Side-chain replacements in a minibinder for a DUF669 protein

The target was a DUF669 domain-containing protein, possibly just one domain of it. Its site combined a stretch of beta strand, bearing acidic and hydrophobic side chains, with nearby arginines and the face of a helix.

Target sequence: MAIKMSYNSGFQVTPEGTYTVLVDDISIETAKNGNEYLSLRLAVQNNEIVKTIRIPYWQNADTGEYRLFDLMNIAKAFGIPEDTEYQSYDEFFAALSEYSEVPISVRIEHYTNPNTGKVSLNLRDIKPADDLQDLVNPFI

Starting binder, 74 residues: NEKIPRTRFIVLPPDLPYPISPNTLRRIVRKRREALGDDDDLYKTRYLVYLKKPGSKKPPELIRSIDEDELDNQ

Predicted structure:
Amino acid sequence: MAIKMSYNSGFQVTPEGTYTVLVDDISIETAKNGNEYLSLRLAVQNNEIVKTIRIPYWQNADTGEYRLFDLMNIAKAFGIPEDTEYQSYDEFFAALSEYSEVPISVRIEHYTNPNTGKVSLNLRDIKPADDLQDLVNPFI
Amino acid sequence: NEKIPRTRFIVLPPDLPYPISPNTLRRIVRKRREALGDDDDLYKTRYLVYLKKPGSKKPPELIRSIDEDELDNQ
Repeated sequence: MAIKMSYNSGFQVTPEGTYTVLVDDISIETAKNGNEYLSLRLAVQNNEIVKTIRIPYWQNADTGEYRLFDLMNIAKAFGIPEDTEYQSYDEFFAALSEYSEVPISVRIEHYTNPNTGKVSLNLRDIKPADDLQDLVNPFI
Repeated sequence: NEKIPRTRFIVLPPDLPYPISPNTLRRIVRKRREALGDDDDLYKTRYLVYLKKPGSKKPPELIRSIDEDELDNQ
């Protein structure tokens, strides 16, 4: 029998994998360099506990645009009807925020910044969480 | 001493009695802040409060902007 010291998942970044999450807060934050980003707060069930993490979606400082493909995947996962129109990013973000109790499925990936060595989290494969054994909300 | 600007989005519950008083709005925003539980010492937060009619396919409508200072000062 061997005991291996491991200091990763209990004190650090959420492991890569597929999770059922709630997006329980949506905010716009401003970094020190003045760049704005959408900050999604996720409530993630990891084993026996629910942890919160924040996923940034950066606004392009030159164009003022967000990467709408990623945001549309979140909206689609919430079941926002096709052909829904929004007049501004703020209107769209407000609409997303009303889905704070609707679980979705996401795959968390790590990205390591090659210049700083910092690890950040990206969301992939974003979809509804209504399949099979996920019919019961895991946060109840 | 410089707090990070933050804009937070709140959509009101659909069953609130109309008209919605400023005190009711402040209480709802305070409850949301408390429920989230994050430490706001690092942030200067502005809350954009939206109203959406139940069952409507139209986007929520902005009805009020509330700065965090308004919440703490009554």

All structures and binding changes here came from a computational model assessing predicted interfaces, not from measurement. Each mutant of the binder was made from the best design so far and compared with it.

The first mutant changed tyrosine 50 to phenylalanine, at a strand position resting against target Ala94. Predicted binding was greatly reduced. The new ring touched target Glu91 and Ala94, but binder Phe9 lost its backbone hydrogen bond to target Ile26, suggesting that removing the hydroxyl shifted the fit.

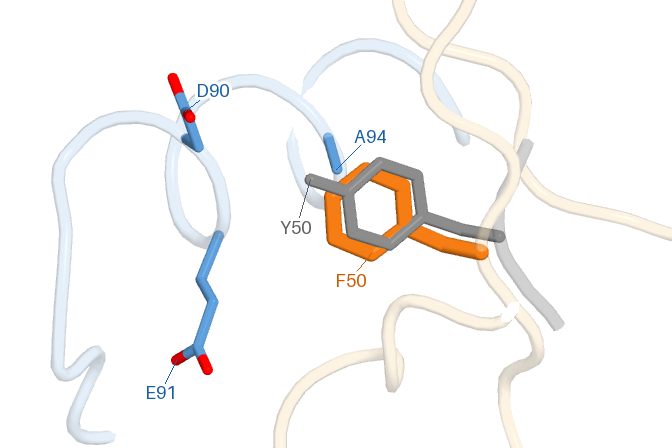
Tyrosine 50 (gray) to phenylalanine (orange), with target Asp90, Glu91 and Ala94 (blue). The close-ups each come from a single predicted structure, whose polar contacts are dashed; the text follows the consensus of the predictions, so the two can differ.

Next came phenylalanine 9 to isoleucine. Phe9 lay against target Ile26, Ile28, Asp90, Phe93 and Ala94. The replacement was computed to be highly unfavorable, and no reliable binding arrangement emerged. A smaller, branched side chain probably could not span the target's strand and helix as the ring had.

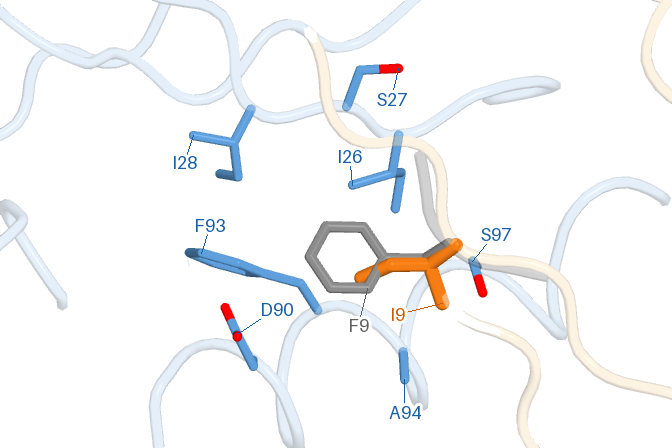
Phenylalanine 9 to isoleucine, overlaid on the earlier pose, with target Ile26, Ile28 and Phe93.

One mutant paired leucine 36 to methionine with tyrosine 50 to phenylalanine. Leu36 touched target Asp24 and Asp25 and hydrogen-bonded through its backbone to target Arg41, while Tyr50 met target Ala94. The pair was predicted to be very harmful, leaving the binder's placement uncertain. Phe50 had already fared badly alone, so methionine's share was unclear.

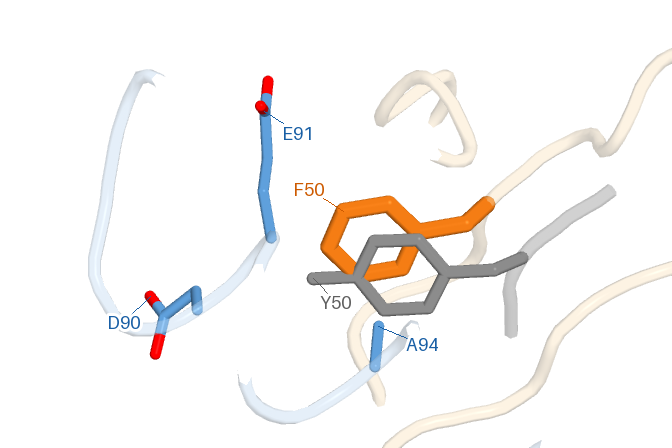
Tyrosine 50 to phenylalanine, with target Asp90, Glu91 and Ala94.

Changing tyrosine 43 to isoleucine removed a ring that leaned on target Glu29 from the binder's second strand. Predicted binding was improved, and the replacement was kept. Ile43 had no consistent target contact, but binder Pro5 gained a backbone hydrogen bond to target Thr30, while binder Asp38 lost its salt bridge to target Arg41. The smaller residue may have let the first strand settle better.

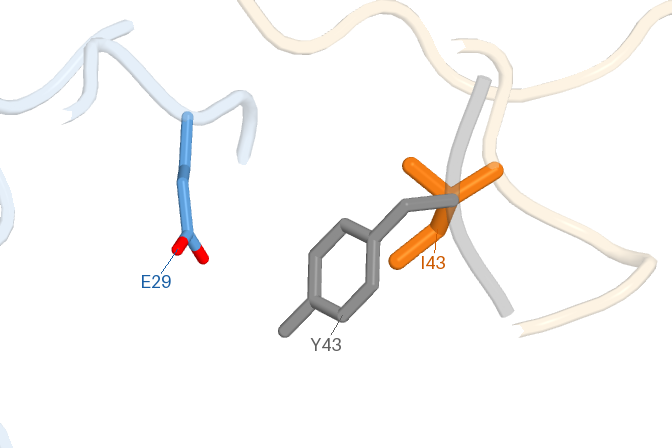
Tyrosine 43 to isoleucine, with target Glu29.

Isoleucine 4 to tyrosine was then combined with arginine 32 to alanine. Ile4 touched target Thr30, and Arg32, in the binder's helix, bonded to the backbone of target Asp24 and paired with target Asp25. This was computed to be strongly unfavorable. No dependable complex was found, perhaps because alanine cannot supply those polar contacts, though the tyrosine could also have contributed.

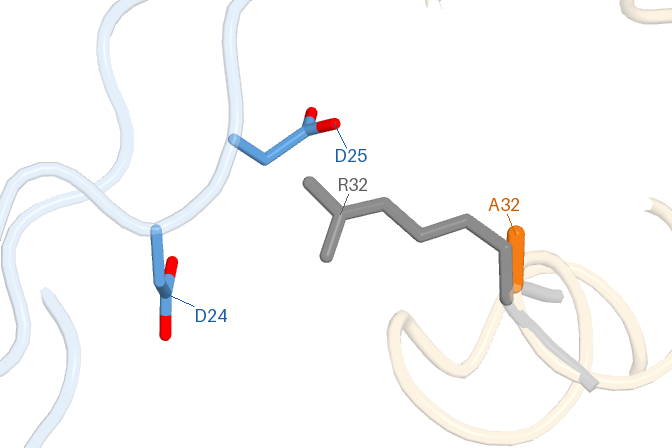
Arginine 32 to alanine, overlaid on the earlier pose, with target Asp24 and Asp25.

The following mutant carried phenylalanine 9 to serine and leucine 36 to isoleucine. Phe9 sat between the target's strand and helix, and Leu36 against target Asp25 and Arg41. Predicted binding was sharply reduced, with no clear docking position. Small, polar serine probably left the hydrophobic patch uncovered, although its effect was not isolated.

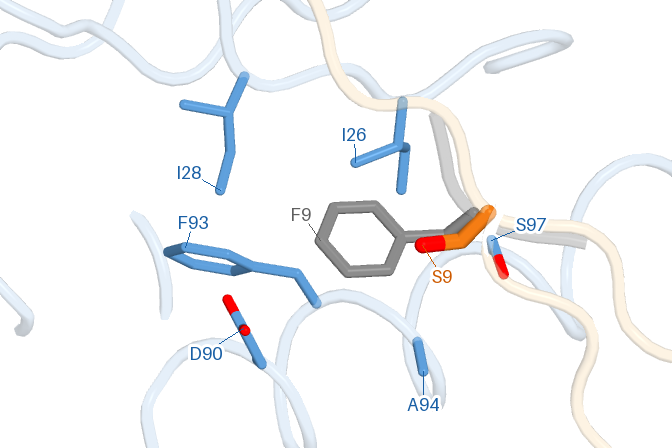
Phenylalanine 9 to serine, overlaid on the earlier pose, with target Ile26, Ile28 and Phe93.

Arginine 8 to serine came with lysine 52 to tyrosine. Arg8 formed a salt bridge with target Asp25 and a hydrogen bond with target Ser27, while loop residue Lys52 touched target Glu98. Together they were predicted to be very harmful. The model could not place the binder reliably, plausibly because positive charges facing acidic residues were gone.

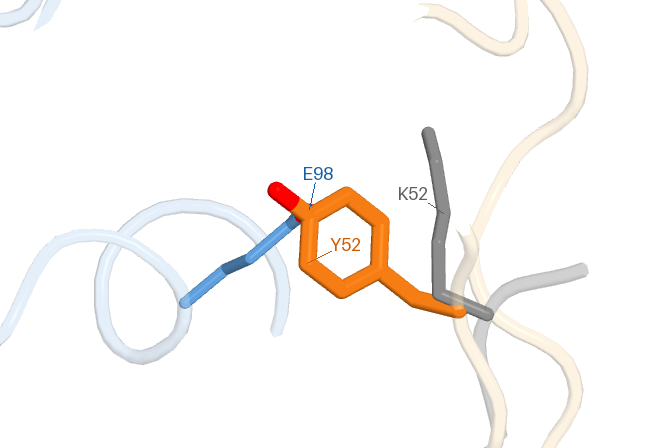
Lysine 52 to tyrosine, overlaid on the earlier pose, with target Glu98.

Another mutant joined arginine 8 to tyrosine with proline 59 to glutamate. Arg8 engaged target Asp25 and Ser27, and Pro59, in a loop, rested on target Tyr86 and Glu91. The computed effect was highly unfavorable, and the binding geometry was uncertain. Besides removing a salt bridge, the pair may have set one acid against another at target Glu91.

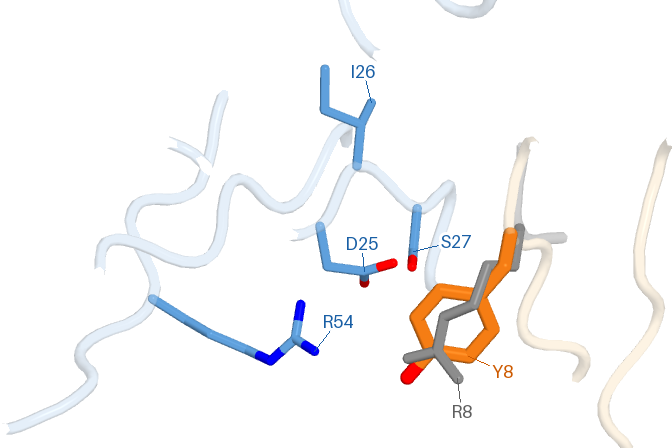
Arginine 8 to tyrosine, overlaid on the earlier pose, with target Asp25, Ser27 and Arg54.

Lysine 52 to histidine altered only the residue beside target Glu98. Predicted binding was greatly reduced, and no convincing complex remained. Histidine is shorter and mostly neutral, so it may have suited this acidic neighbor less well.

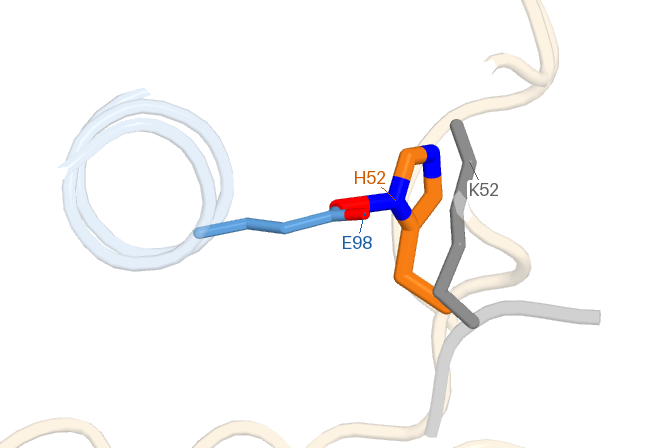
Lysine 52 to histidine, with target Glu98.

Valine 11 to threonine was tried with proline 54 to arginine. Val11 touched target Glu98, whereas Pro54, in a loop, had no lasting target contact. The pair was predicted to be helpful, and both joined Ile43 in the best design so far. Thr11 kept the old contact and added hydrogen bonds to target Ser97 and the backbone of target Ala94, although binder Arg32 lost its salt bridge. Threonine offers a hydroxyl on a valine-like shape, a plausible source of the gain. The new arginine found no steady partner, but an indirect contribution could not be excluded.

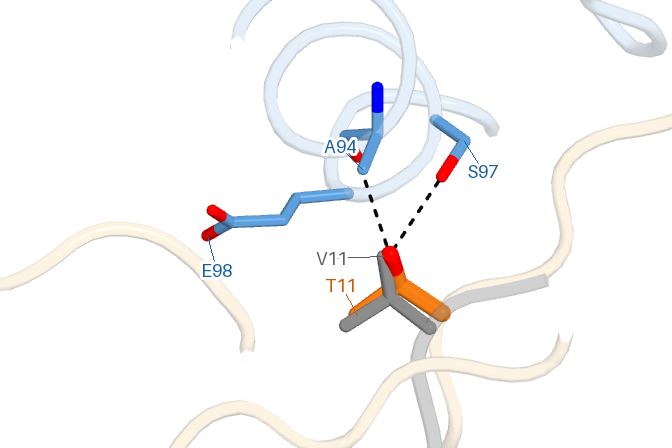
Valine 11 to threonine, with target Ala94, Ser97 and Glu98.

Arginine 8 to tyrosine then appeared alone. Arg8 bonded to target Asp25 and Ser27 but also lay near the positive target Arg54. The replacement was computed to be strongly unfavorable, giving no trustworthy placement. Arginine's polar contacts apparently outweighed any repulsion.

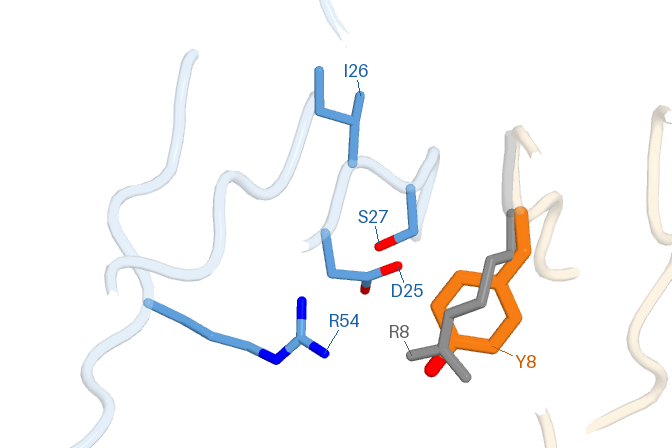
Arginine 8 to tyrosine, with target Asp25, Ser27 and Arg54.

Tyrosine 50 to glutamate and lysine 52 to arginine changed the residues touching target Ala94 and Glu98, respectively. Predicted binding was severely reduced, and the binder's position was unresolved. Arginine preserved the charge, so suspicion fell on trading a ring for an acid beside an acidic helix, though either replacement could have mattered.

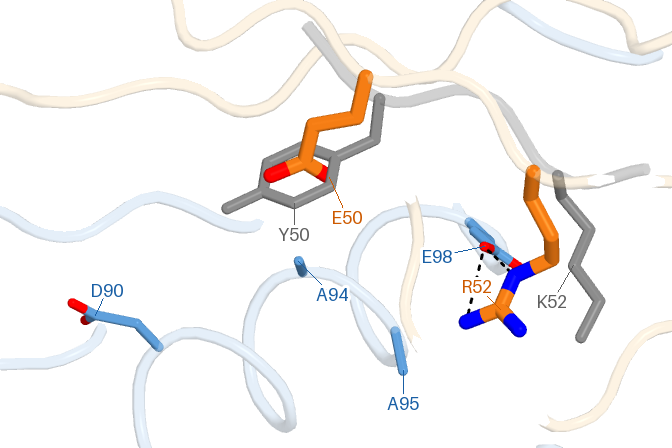
Tyrosine 50 to glutamate and lysine 52 to arginine, with target Asp90, Ala94 and Glu98.

Leucine 36 to threonine accompanied aspartate 38 to tyrosine. Leu36 lay on target Asp24 and Asp25, and loop residue Asp38 by now formed salt bridges with target Arg41 and Arg54. The mutant was predicted to be very harmful. Thr36 kept the backbone bond to target Arg41 but no longer reached target Asp24, and Tyr38 made no stable contact. The lost salt bridges and thinner packing were likely causes.

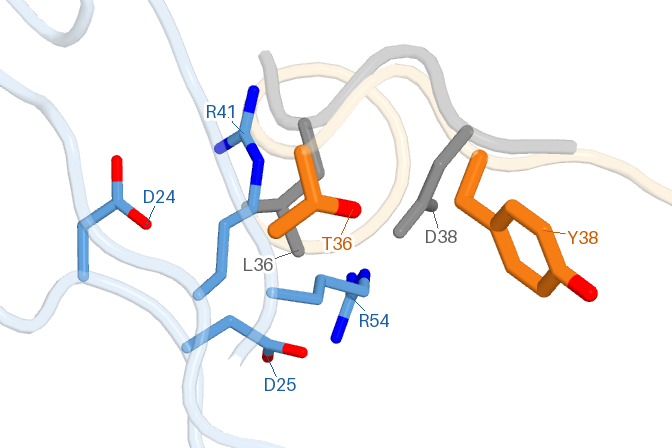
Leucine 36 to threonine and aspartate 38 to tyrosine, with target Asp24, Asp25, Arg41 and Arg54.

Threonine 11 to tyrosine replaced the residue hydrogen-bonded to target Ala94 and Ser97. This was computed to be highly unfavorable, with no well-defined complex. Tyrosine also has a hydroxyl, but probably held it too far out, on a ring too bulky for the space.

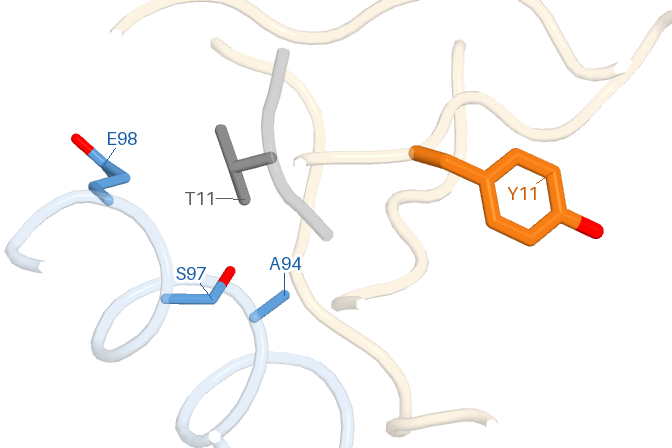
Threonine 11 to tyrosine, overlaid on the earlier pose, with target Ala94, Ser97 and Glu98.

In the next mutant, leucine 36 to glutamate and aspartate 38 to glutamate altered the packing against target Asp24 and Asp25 and the bridges to target Arg41 and Arg54. Predicted binding was greatly reduced, and docking became uncertain. The target's aspartates may have repelled Glu36, and the longer acid at 38 may have fitted poorly.

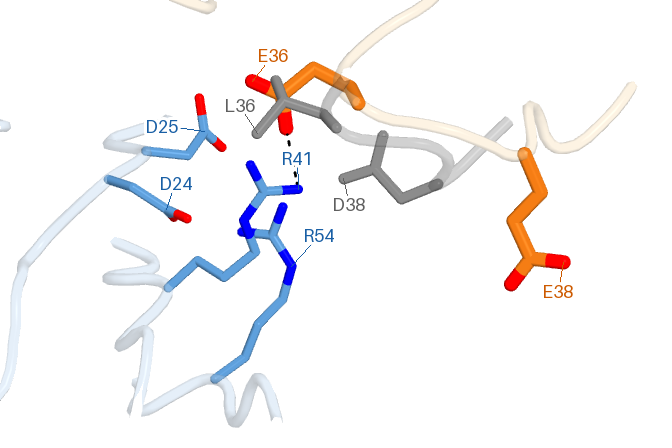
Leucine 36 and aspartate 38 to glutamate, with target Asp24, Asp25, Arg41 and Arg54.

Proline 5 to lysine was coupled with threonine 11 to isoleucine. The Pro5 backbone bonded to target Thr30, and Thr11 to target Ala94 and Ser97. These replacements were predicted to be very harmful. Lys5 paired backbones with target Thr30, and binder Lys52 gained a salt bridge to target Glu98, but Ile11 touched the helix without hydrogen bonding. Binder Arg8 and Phe9 also lost hydrogen bonds to the target strand, and the losses presumably outweighed the gains.

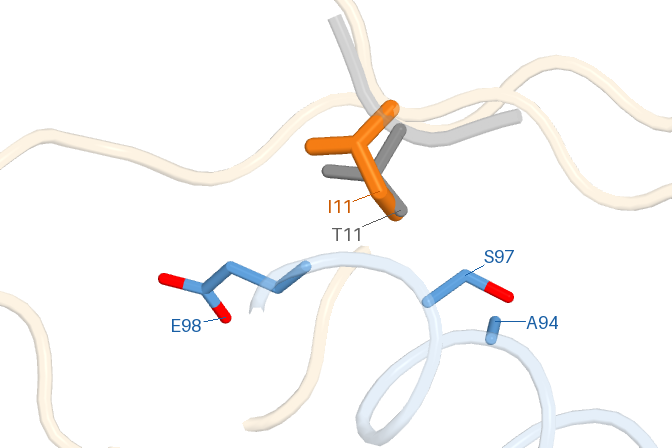
Threonine 11 to isoleucine, with target Ala94, Ser97 and Glu98.

Isoleucine 4 to leucine came with arginine 32 to lysine. Ile4 touched target Thr30, and Arg32 bonded to the backbone of target Asp24. The pair was computed to be favorable, and both were carried forward. Leu4 lay against target Ala31 and Lys32, the binder's own Lys32 preserved the hydrogen bond, and binder Arg6 gained a salt bridge to target Glu29. The first strand may have fitted better, but neither replacement could be credited alone.

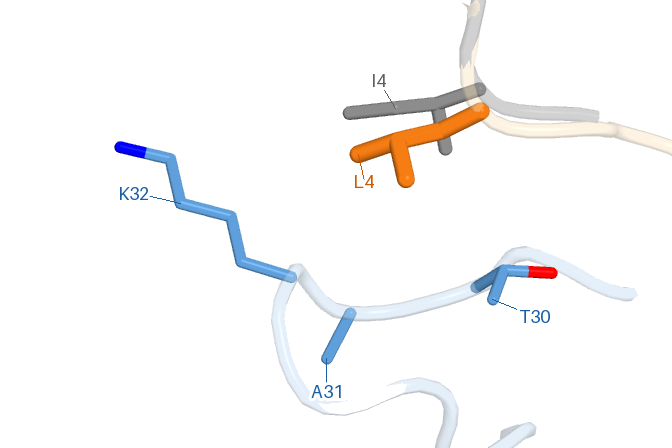
Isoleucine 4 to leucine, with target Thr30, Ala31 and Lys32.

Lysine 32 to leucine and tyrosine 50 to arginine changed the binder's contacts with the target's Asp24 backbone and Ala94. Predicted binding was sharply reduced, with no credible arrangement of the chains. Leucine's side chain cannot donate a hydrogen bond, and arginine may have packed less well than the ring.

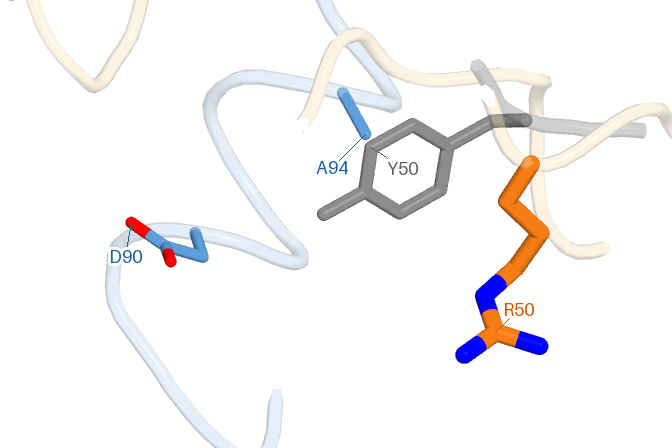
Tyrosine 50 to arginine, overlaid on the earlier pose, with target Asp90 and Ala94.

The best design overall carried isoleucine 4 to leucine, valine 11 to threonine, arginine 32 to lysine, tyrosine 43 to isoleucine and proline 54 to arginine. Its predicted binding was greatly improved over the start, and its interface was modelled with confidence.

Final binder: NEKLPRTRFITLPPDLPYPISPNTLRRIVRKKREALGDDDDLIKTRYLVYLKKRGSKKPPELIRSIDEDELDNQ

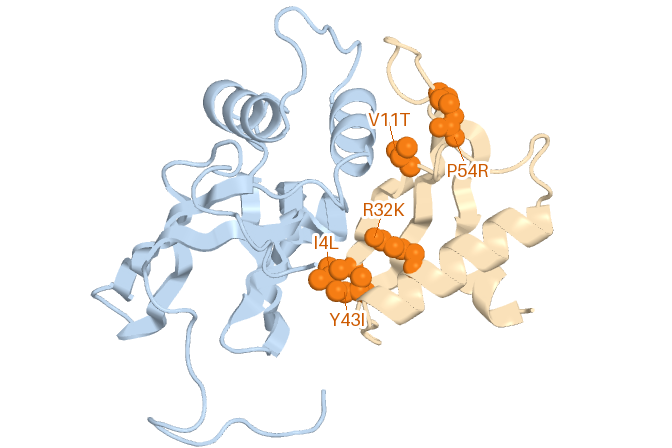
The final complex, with the target pale blue, the binder pale orange and side chains that differ from the start as orange spheres.

The predictions favored a binder whose first strand paired with the target's, through backbone bonds from binder Thr7 and Phe9 to target Ile28 and Ile26. Along that binder strand they preferred phenylalanine at 9 for the hydrophobic patch, arginine at 8 for target Asp25 and Ser27, and a compact, hydroxyl-bearing threonine at 11 for target Ser97. Against the target helix they favored tyrosine at 50 and lysine at 52, while at 43, near target Glu29, isoleucine was preferred to tyrosine.

Paired replacements gave less certain support for leucines at binder positions 4 and 36, a positive hydrogen-bond donor at 32, and aspartate at 38 facing the target's arginines. The predictions argued against shrinking the side chain at 9, putting a bulky or nonpolar one at 11, removing complementary charges, or adding acids beside the target's own. Even deleting the hydroxyl of binder Tyr50 was computed to be costly, so chemical similarity alone was a poor guide at this site.